Scientist: The target is a DUF7716 domain-containing protein from Burkholderiales: MKTYRSVQDLLDELDSLDWDSALFVDHRAWMADPWHAEILLLEGDDELEDVAPGTHLPKIAKSRNMRQLFDMQTFRGIVEFERRRNSTASLADIVFAVNYYREMDDFYDPQD

The starting nanobody, numbered sequentially along its chain, is: EVQLVESGGGLVQAGGSLRLSCVASGIIDGLLYAAWYRQPPGNERDWVATIFLSSTVYADSVKGRFTVSRDNAKNTLYLQMNSLEPEDTATYYCWDRRNEIWGQGTLVTVSS

In silico complex, binder last:
């Protein structure tokens, strides 16, 4: 289990993170200010499958009022797609792409 | 040149309404991911509301009284402020989160 204080801190470690992990946030805090929203990383079956009864939500995420933002494979895919599309993508560009995928269930591509 | 220009501030009695505007110029697809902040006299800048595409989220202090909207054709973000209270007195700023640009601010004064 890891906790990040910002999306920048998460992105700084992104390439070293386990593909079998998932990211959790308080969705209201994330929408209000993703630059400073706490991000919970849960890794492996032991953490991800310790769920609240009748749900797929890990108990530790529920206790923090958090919901899944993305699994790691999807999150890395969003970041990689944006960086390929825009080689000088800023943190703000990455956050936009992440939120776009969350809202639209598709990668951000302004050429569409 | 990229600019955000707020307007619509002024003096209003408690219980009254104002509509603020924020016009983005020199940007294609500006204000798709934007926020309103306010700075009360002698205090720090406080978050008011965020808009991302069609999704909105509000600070608890303004929820139900303020509404954010956007006119894409005019590249303009709006803040409709109803049931104004003296505590709403502040300079209001728009923030384009994706492009990381602040407006100059517009002063709202709510009198008793």
């Amino acid at each position: 289990m890891k906790t990040y204080r910002s999306v920048q801190d998460l992105l700084d470690e992104l390439d070293s993170l386990d593909w079998d992990s998932a990211l959790f946030v308080d969705h209201r805090a994330w929408m209000a200010d993703p630059w400073h929203a706490e991000i919970l990383l849960l890794e492996g079956d032991d953490e991800l499958e310790d769920v609240a009864p009748g749900t797929h939500l890990p108990k530790i995420a529920k206790s923090r009022n958090m919901r899944q933002l993305f699994d790691m494979q999807t999150f890395r895919g969003i970041v990689e797609f944006e960086r390929r599309r825009n080689s000088t993508a800023s943190l703000a560009d990455i956050v936009f792409a992440v939120n776009y995928y969350r809202e639209m269930d598709d990668f951000y591509d302004p050429q569409d | 040149e990229v600019q955000l220009v707020e307007s619509g501030g002024g003096l209003v009695q408690a219980g009254g309404s104002l509509r603020l505007s924020c016009v983005a110029s020199g940007i294609i697809d500006g204000l798709l991911y934007a926020a309103w902040y306010r700075q009360p006299p002698g205090n720090e800048r406080d978050w008011v509301a965020t808009i991302f595409l069609s999704s909105t989220v509000y600070a608890d202090s303004v929820k139900g009284r303020f509404t954010v909207s956007r006119d894409n054709a005019k590249n303009t973000l709006y803040l409709q402020m109803n049931s104004l209270e003296p505590e709403d007195t502040a300079t209001y700023y728009c923030w384009d989160r994706r492009n990381e640009i602040w407006g100059q601010g517009t002063l709202v004064t709510v009198s008793s």

Colleague: All structures and outcomes here are computed predictions, with no binding measured in an assay.

Scientist: What does Tyr33Leu do in the binder's CDR1?

Colleague: It is predicted to diminish binding sharply. Tyr33 lies against the target's Trp35 and Phe96 and hydrogen-bonds to Asn99, whereas the leucine variant has no reliable pose. Leucine lacks both a ring and a polar group, and either loss may matter.

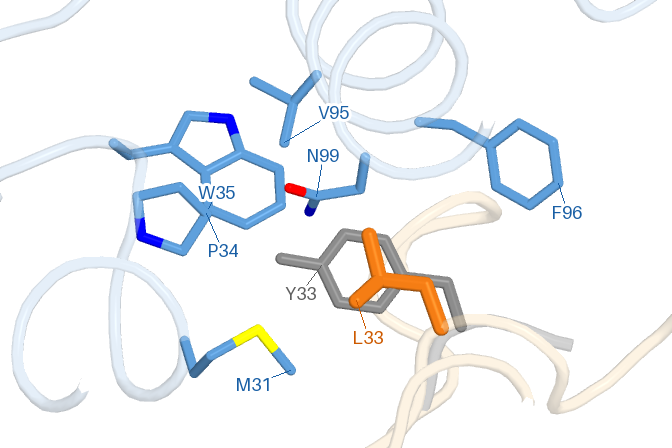
Tyr33Leu near target Trp35, Phe96 and Asn99, with the old side chain gray, the new one orange and target residues blue. In every panel, a dashed line is a polar contact in that particular model; the text goes by what most predictions agree on, which may be fewer bonds.

Scientist: And Arg98Leu + Glu100Val in CDR3?

Colleague: The calculation strongly disfavors the pair. Arg98 forms a salt bridge with the target's Asp93 and touches Phe96 and Tyr108, while Glu100 touches the target's Ala92. Both charges go, but without a dependable pose neither mutation can be singled out.

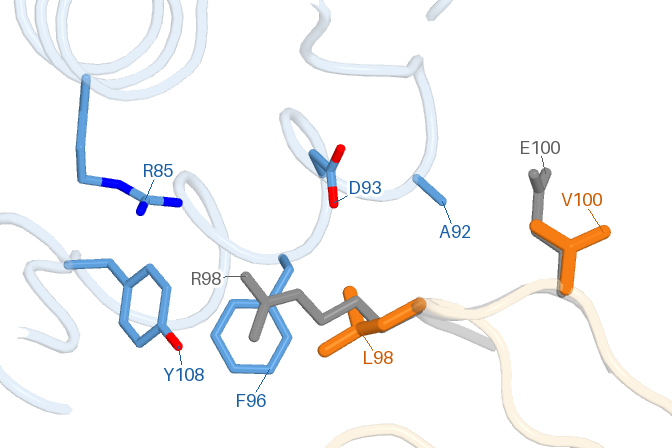
Arg98Leu + Glu100Val laid onto the earlier pose, with target Ala92, Asp93, Phe96 and Tyr108.

Scientist: What about Asp29Asn + Tyr33Trp + Val57Thr, across CDR1 and CDR2?

Colleague: That variant is predicted to bind far more weakly. Asp29 has no stable contact to lose, but the step alters both Tyr33 and Val57, which rests on the target's Met31. The model cannot place the variant with confidence, so the cause stays open.

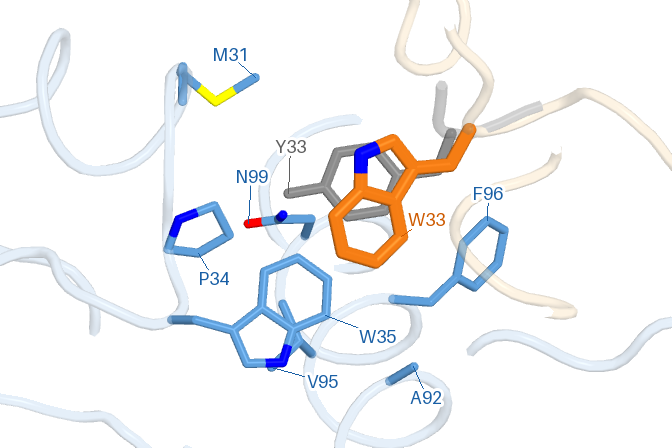
Tyr33Trp with target Met31, Trp35, Phe96 and Asn99.

Scientist: How does Tyr33Phe + Thr50Val + Phe52Tyr fare?

Colleague: It is predicted to impair binding severely, again leaving no clear pose. Position 33 loses its hydrogen-bonding hydroxyl, and Thr50, which only grazes the target, loses its own. CDR2's Phe52 gains one where it nestles among the target's Phe96, Asn99, Tyr100 and Glu103. Any of these could contribute.

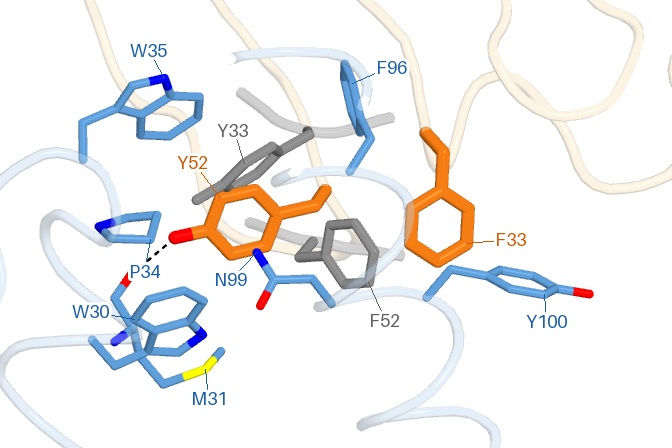
Phe52Tyr and Tyr33Phe with target Trp35, Phe96, Asn99 and Tyr100.

Scientist: What happens with Val57Thr + Arg97Val + Arg98Leu?

Colleague: This is predicted to boost binding and becomes the current lead. Arg97's hydrogen bond to the target's Ala32 backbone gives way to Val97 packing on Pro34, with a backbone hydrogen bond to Trp35. Leu98 sits against the target's Ala92 and Phe96, giving up the salt bridge but also arginine's closeness to the like-charged Arg85. Thr57 meets the target's Arg28, and Tyr33 shifts to hydrogen-bond with the backbone of Trp30 and Met31.

Nonpolar CDR3 side chains plausibly suit this greasy patch, though the credit is shared. Two of these mutations appeared in much poorer variants, so context seems important.

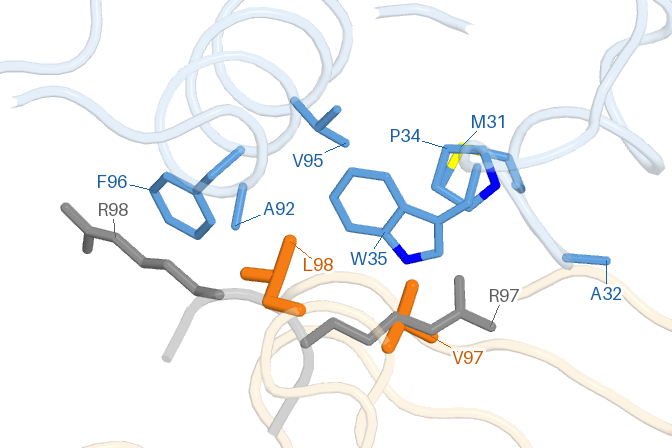
Arg98Leu and Arg97Val with target Pro34, Trp35, Ala92 and Phe96.

Scientist: On that lead, what does Ser55Val do in CDR2?

Colleague: Predicted binding is essentially unchanged, so serine stays. Ser55 only brushes the target's Glu103 in this model. Valine packs against it, but a nonpolar group probably gains little beside a carboxylate.

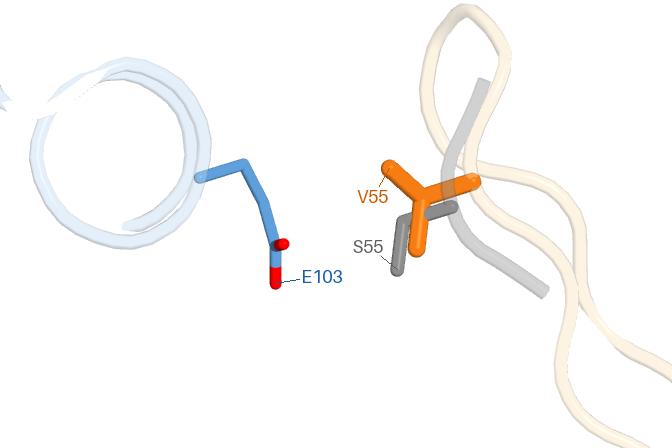
Ser55Val with target Glu103.

Scientist: And Trp95Glu in CDR3?

Colleague: It is heavily disfavored by the calculation. The binder's Trp95 rests on the target's Asp33 and Trp35, and with glutamate no trustworthy pose emerges. Losing a broad ring and bringing a negative charge toward Asp33 could both hurt.

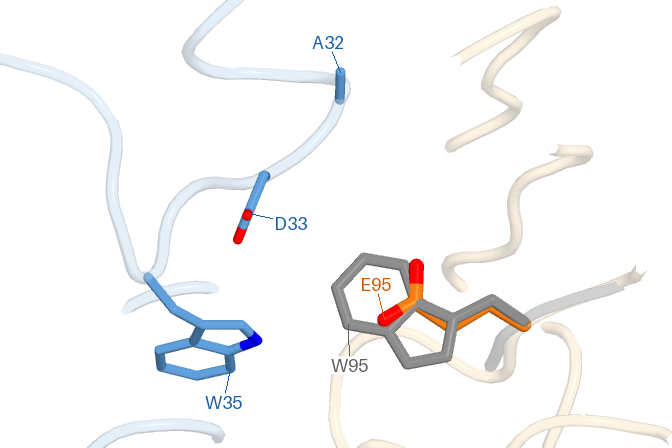
Trp95Glu laid onto the earlier pose, with target Ala32, Asp33 and Trp35.

Scientist: What comes of Tyr33His + Tyr58Asp?

Colleague: The pair is predicted to improve binding and is carried forward. His33 keeps the packing and backbone hydrogen bond with the target's Met31, but drops tyrosine's contacts with Trp30, Pro34 and Asn99. CDR2's position 58 hardly reaches the target's Arg28 before or after, and Leu98 moves from Ala92 to the target's Val95. Aspartate might attract Arg28 at a distance, but the contacts do not explain the gain.

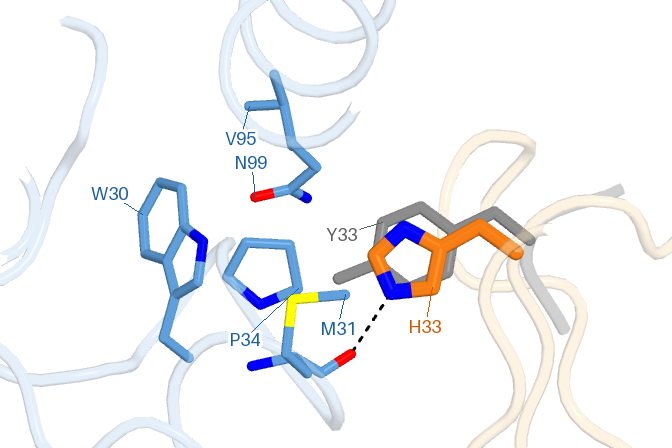
Tyr33His with target Trp30, Met31, Pro34 and Asn99.

Scientist: How about Thr50Val + Phe52Tyr + Leu98Phe?

Colleague: The calculation disfavors it by a wide margin and finds no convincing pose. In the current lead, Thr50 and Phe52 both touch the target's Met31, Phe52 retains its other partners, and Leu98 lies on Val95 and Phe96. Extra bulk at 52 or 98 may crowd these sites, or Thr50's hydroxyl may be missed.

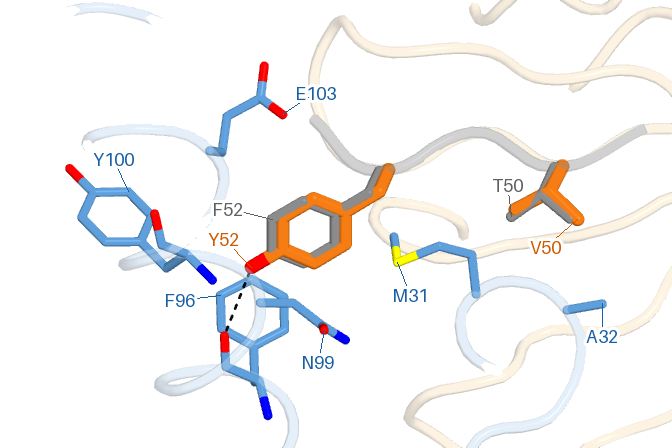
Phe52Tyr and Thr50Val with target Met31, Phe96, Asn99, Tyr100 and Glu103.

Scientist: And Ser55Tyr + Glu100Gly?

Colleague: That variant is predicted to bind more weakly. Ser55, here hydrogen-bonded to the target's Glu103, becomes a tyrosine leaning on Met31. Glycine gives up Glu100's packing on the target's Trp35. The new contact apparently fails to make up for the changes.

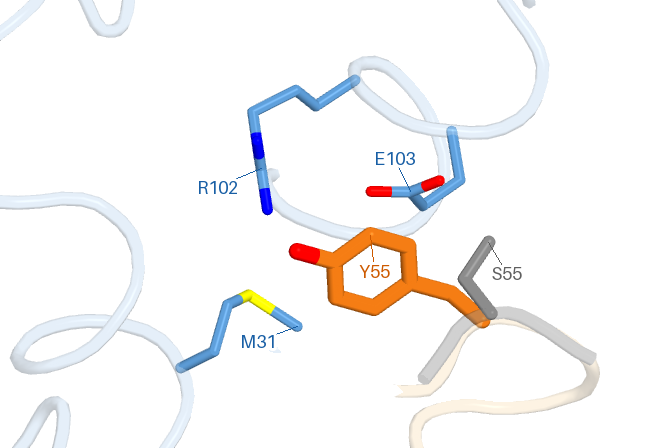
Ser55Tyr with target Met31, Arg102 and Glu103.

Scientist: What about Phe52Leu + Thr57Tyr, both in CDR2?

Colleague: They are predicted to diminish binding greatly, with no settled pose. Thr57 only skims the target's His27, while Phe52 is surrounded by target side chains. Leucine may fill that space poorly, although the larger residue at 57 could also interfere.

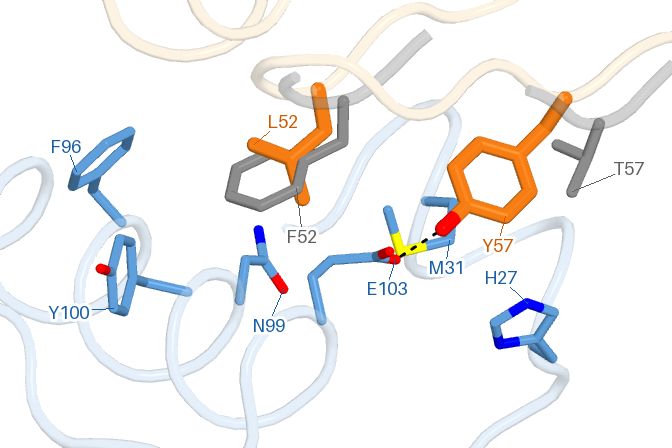
Phe52Leu + Thr57Tyr with target His27, Met31, Phe96 and Tyr100.

Scientist: What does Val97Tyr + Leu98Arg + Glu100Val do to CDR3?

Colleague: It is predicted to impair binding. Tyr97 hydrogen-bonds to the backbone of the target's Met31 and Ala32, and Arg98 recovers its salt bridge with Asp93, along with the unfavorable neighbor Arg85. Meanwhile, the binder's His33 loses its hold on Met31, and Val100 no longer touches Trp35. New polar contacts may not help when they disturb existing ones.

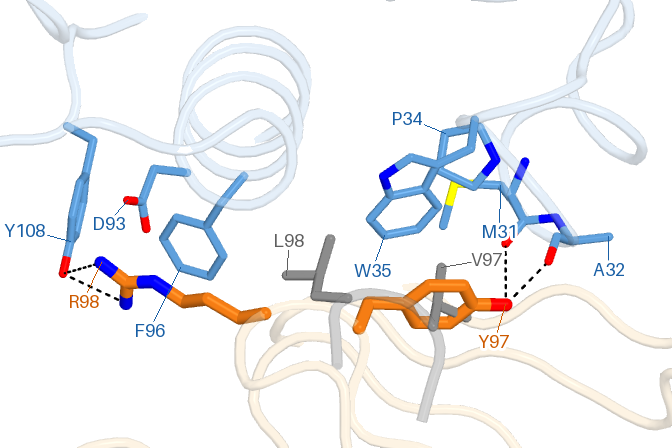
Val97Tyr and Leu98Arg with target Met31, Ala32, Trp35, Asp93 and Phe96.

Scientist: And Leu53Phe alone, in CDR2?

Colleague: It is disfavored by the calculation. Leucine packs against the target's Phe96 and Tyr100; phenylalanine keeps both and adds Met104. The contacts do not account for the decline, though a rigid ring may fit less comfortably.

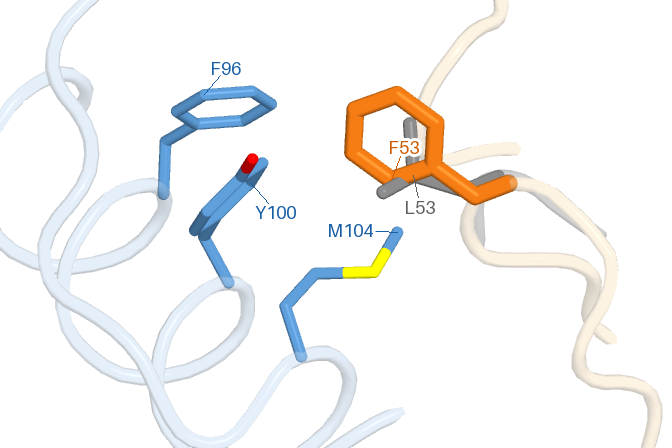
Leu53Phe with target Phe96, Tyr100 and Met104.

Scientist: What about Glu100Leu?

Colleague: Predicted binding stays about level, and the current lead keeps glutamate. Both side chains lie against the target's Trp35, which suggests the charge matters little there.

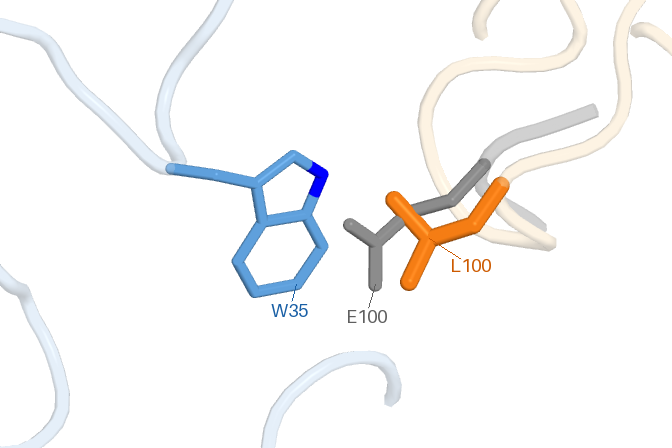
Glu100Leu with target Trp35.

Scientist: How does Phe52Tyr + Leu98Phe do?

Colleague: It is predicted to bind much more weakly, with no reliable pose even though Thr50 is retained. Both mutations enlarge side chains that meet the target's Phe96, so crowding is plausible, but their effects remain entangled.

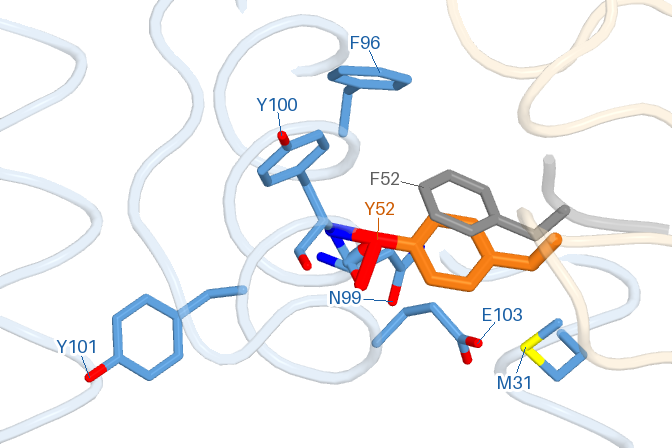
Phe52Tyr with target Met31, Phe96, Asn99, Tyr100 and Glu103.

Scientist: And His33Trp in CDR1?

Colleague: It is predicted to bind more tightly and becomes the current lead. Tryptophan preserves histidine's packing and backbone hydrogen bond with the target's Met31, and also reaches Trp30, Pro34, Val95 and Asn99. The binder's Thr50 gains a hydrogen bond to Met31's backbone, and Leu53 touches Met104, while Leu98 loses its Val95 contact. The larger ring seems to fill the site while still offering an NH donor. Its poor showing earlier came with different surrounding mutations.

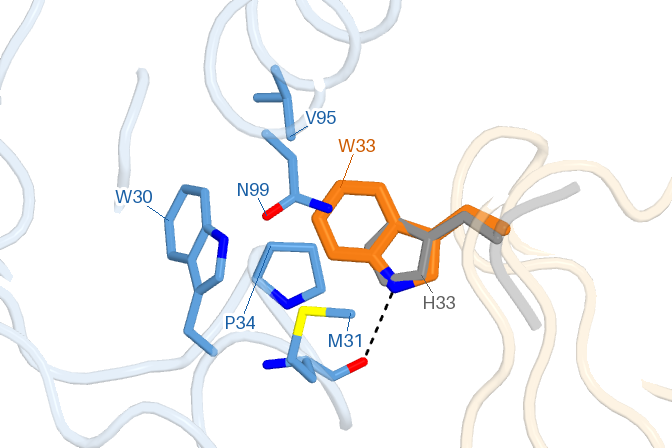
His33Trp with target Trp30, Met31, Pro34, Val95 and Asn99.

Scientist: Which design is best overall?

Colleague: That one, carrying Tyr33Trp + Val57Thr + Tyr58Asp + Arg97Val + Arg98Leu. It has a confidently modelled interface and is predicted to bind far more tightly than the start: EVQLVESGGGLVQAGGSLRLSCVASGIIDGLLWAAWYRQPPGNERDWVATIFLSSTTDADSVKGRFTVSRDNAKNTLYLQMNSLEPEDTATYYCWDVLNEIWGQGTLVTVSS

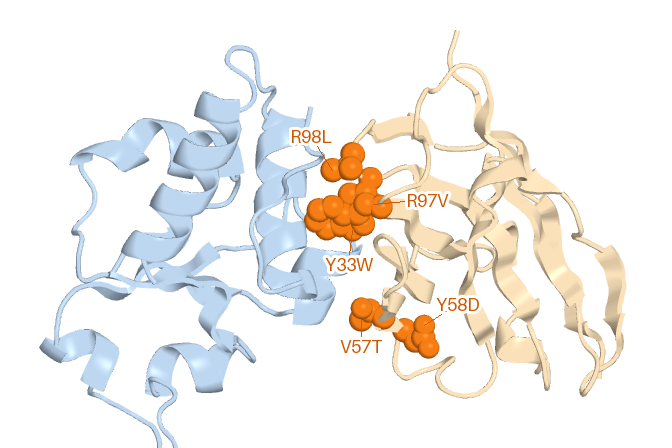
The final complex, with the target pale blue, the binder pale orange and the changed side chains as orange spheres.

Scientist: So what does this target want from a binder?

Colleague: The predictions favor close, largely nonpolar packing around its Met31, Pro34, Trp35 and Phe96, secured by hydrogen bonds to its backbone. Binder position 33 does best with a large ring that donates a hydrogen bond, and 95 prefers tryptophan to glutamate. Phenylalanine at 52 and leucine at 53 cover the target's Phe96 and Tyr100, and valine and leucine are favored at 97 and 98, though only judged in combinations. Among the polar contacts, Thr50 bonds to the target's Met31 backbone, Ser55 to Glu103, and framework Asp60 pairs with Arg28. Positions 55 and 100 tolerate valine and leucine respectively, without gain.

The calculations argue against leucine at 33, glutamate at 95 and phenylalanine at 53. They also discourage replacing Phe52, although every such variant carried other mutations.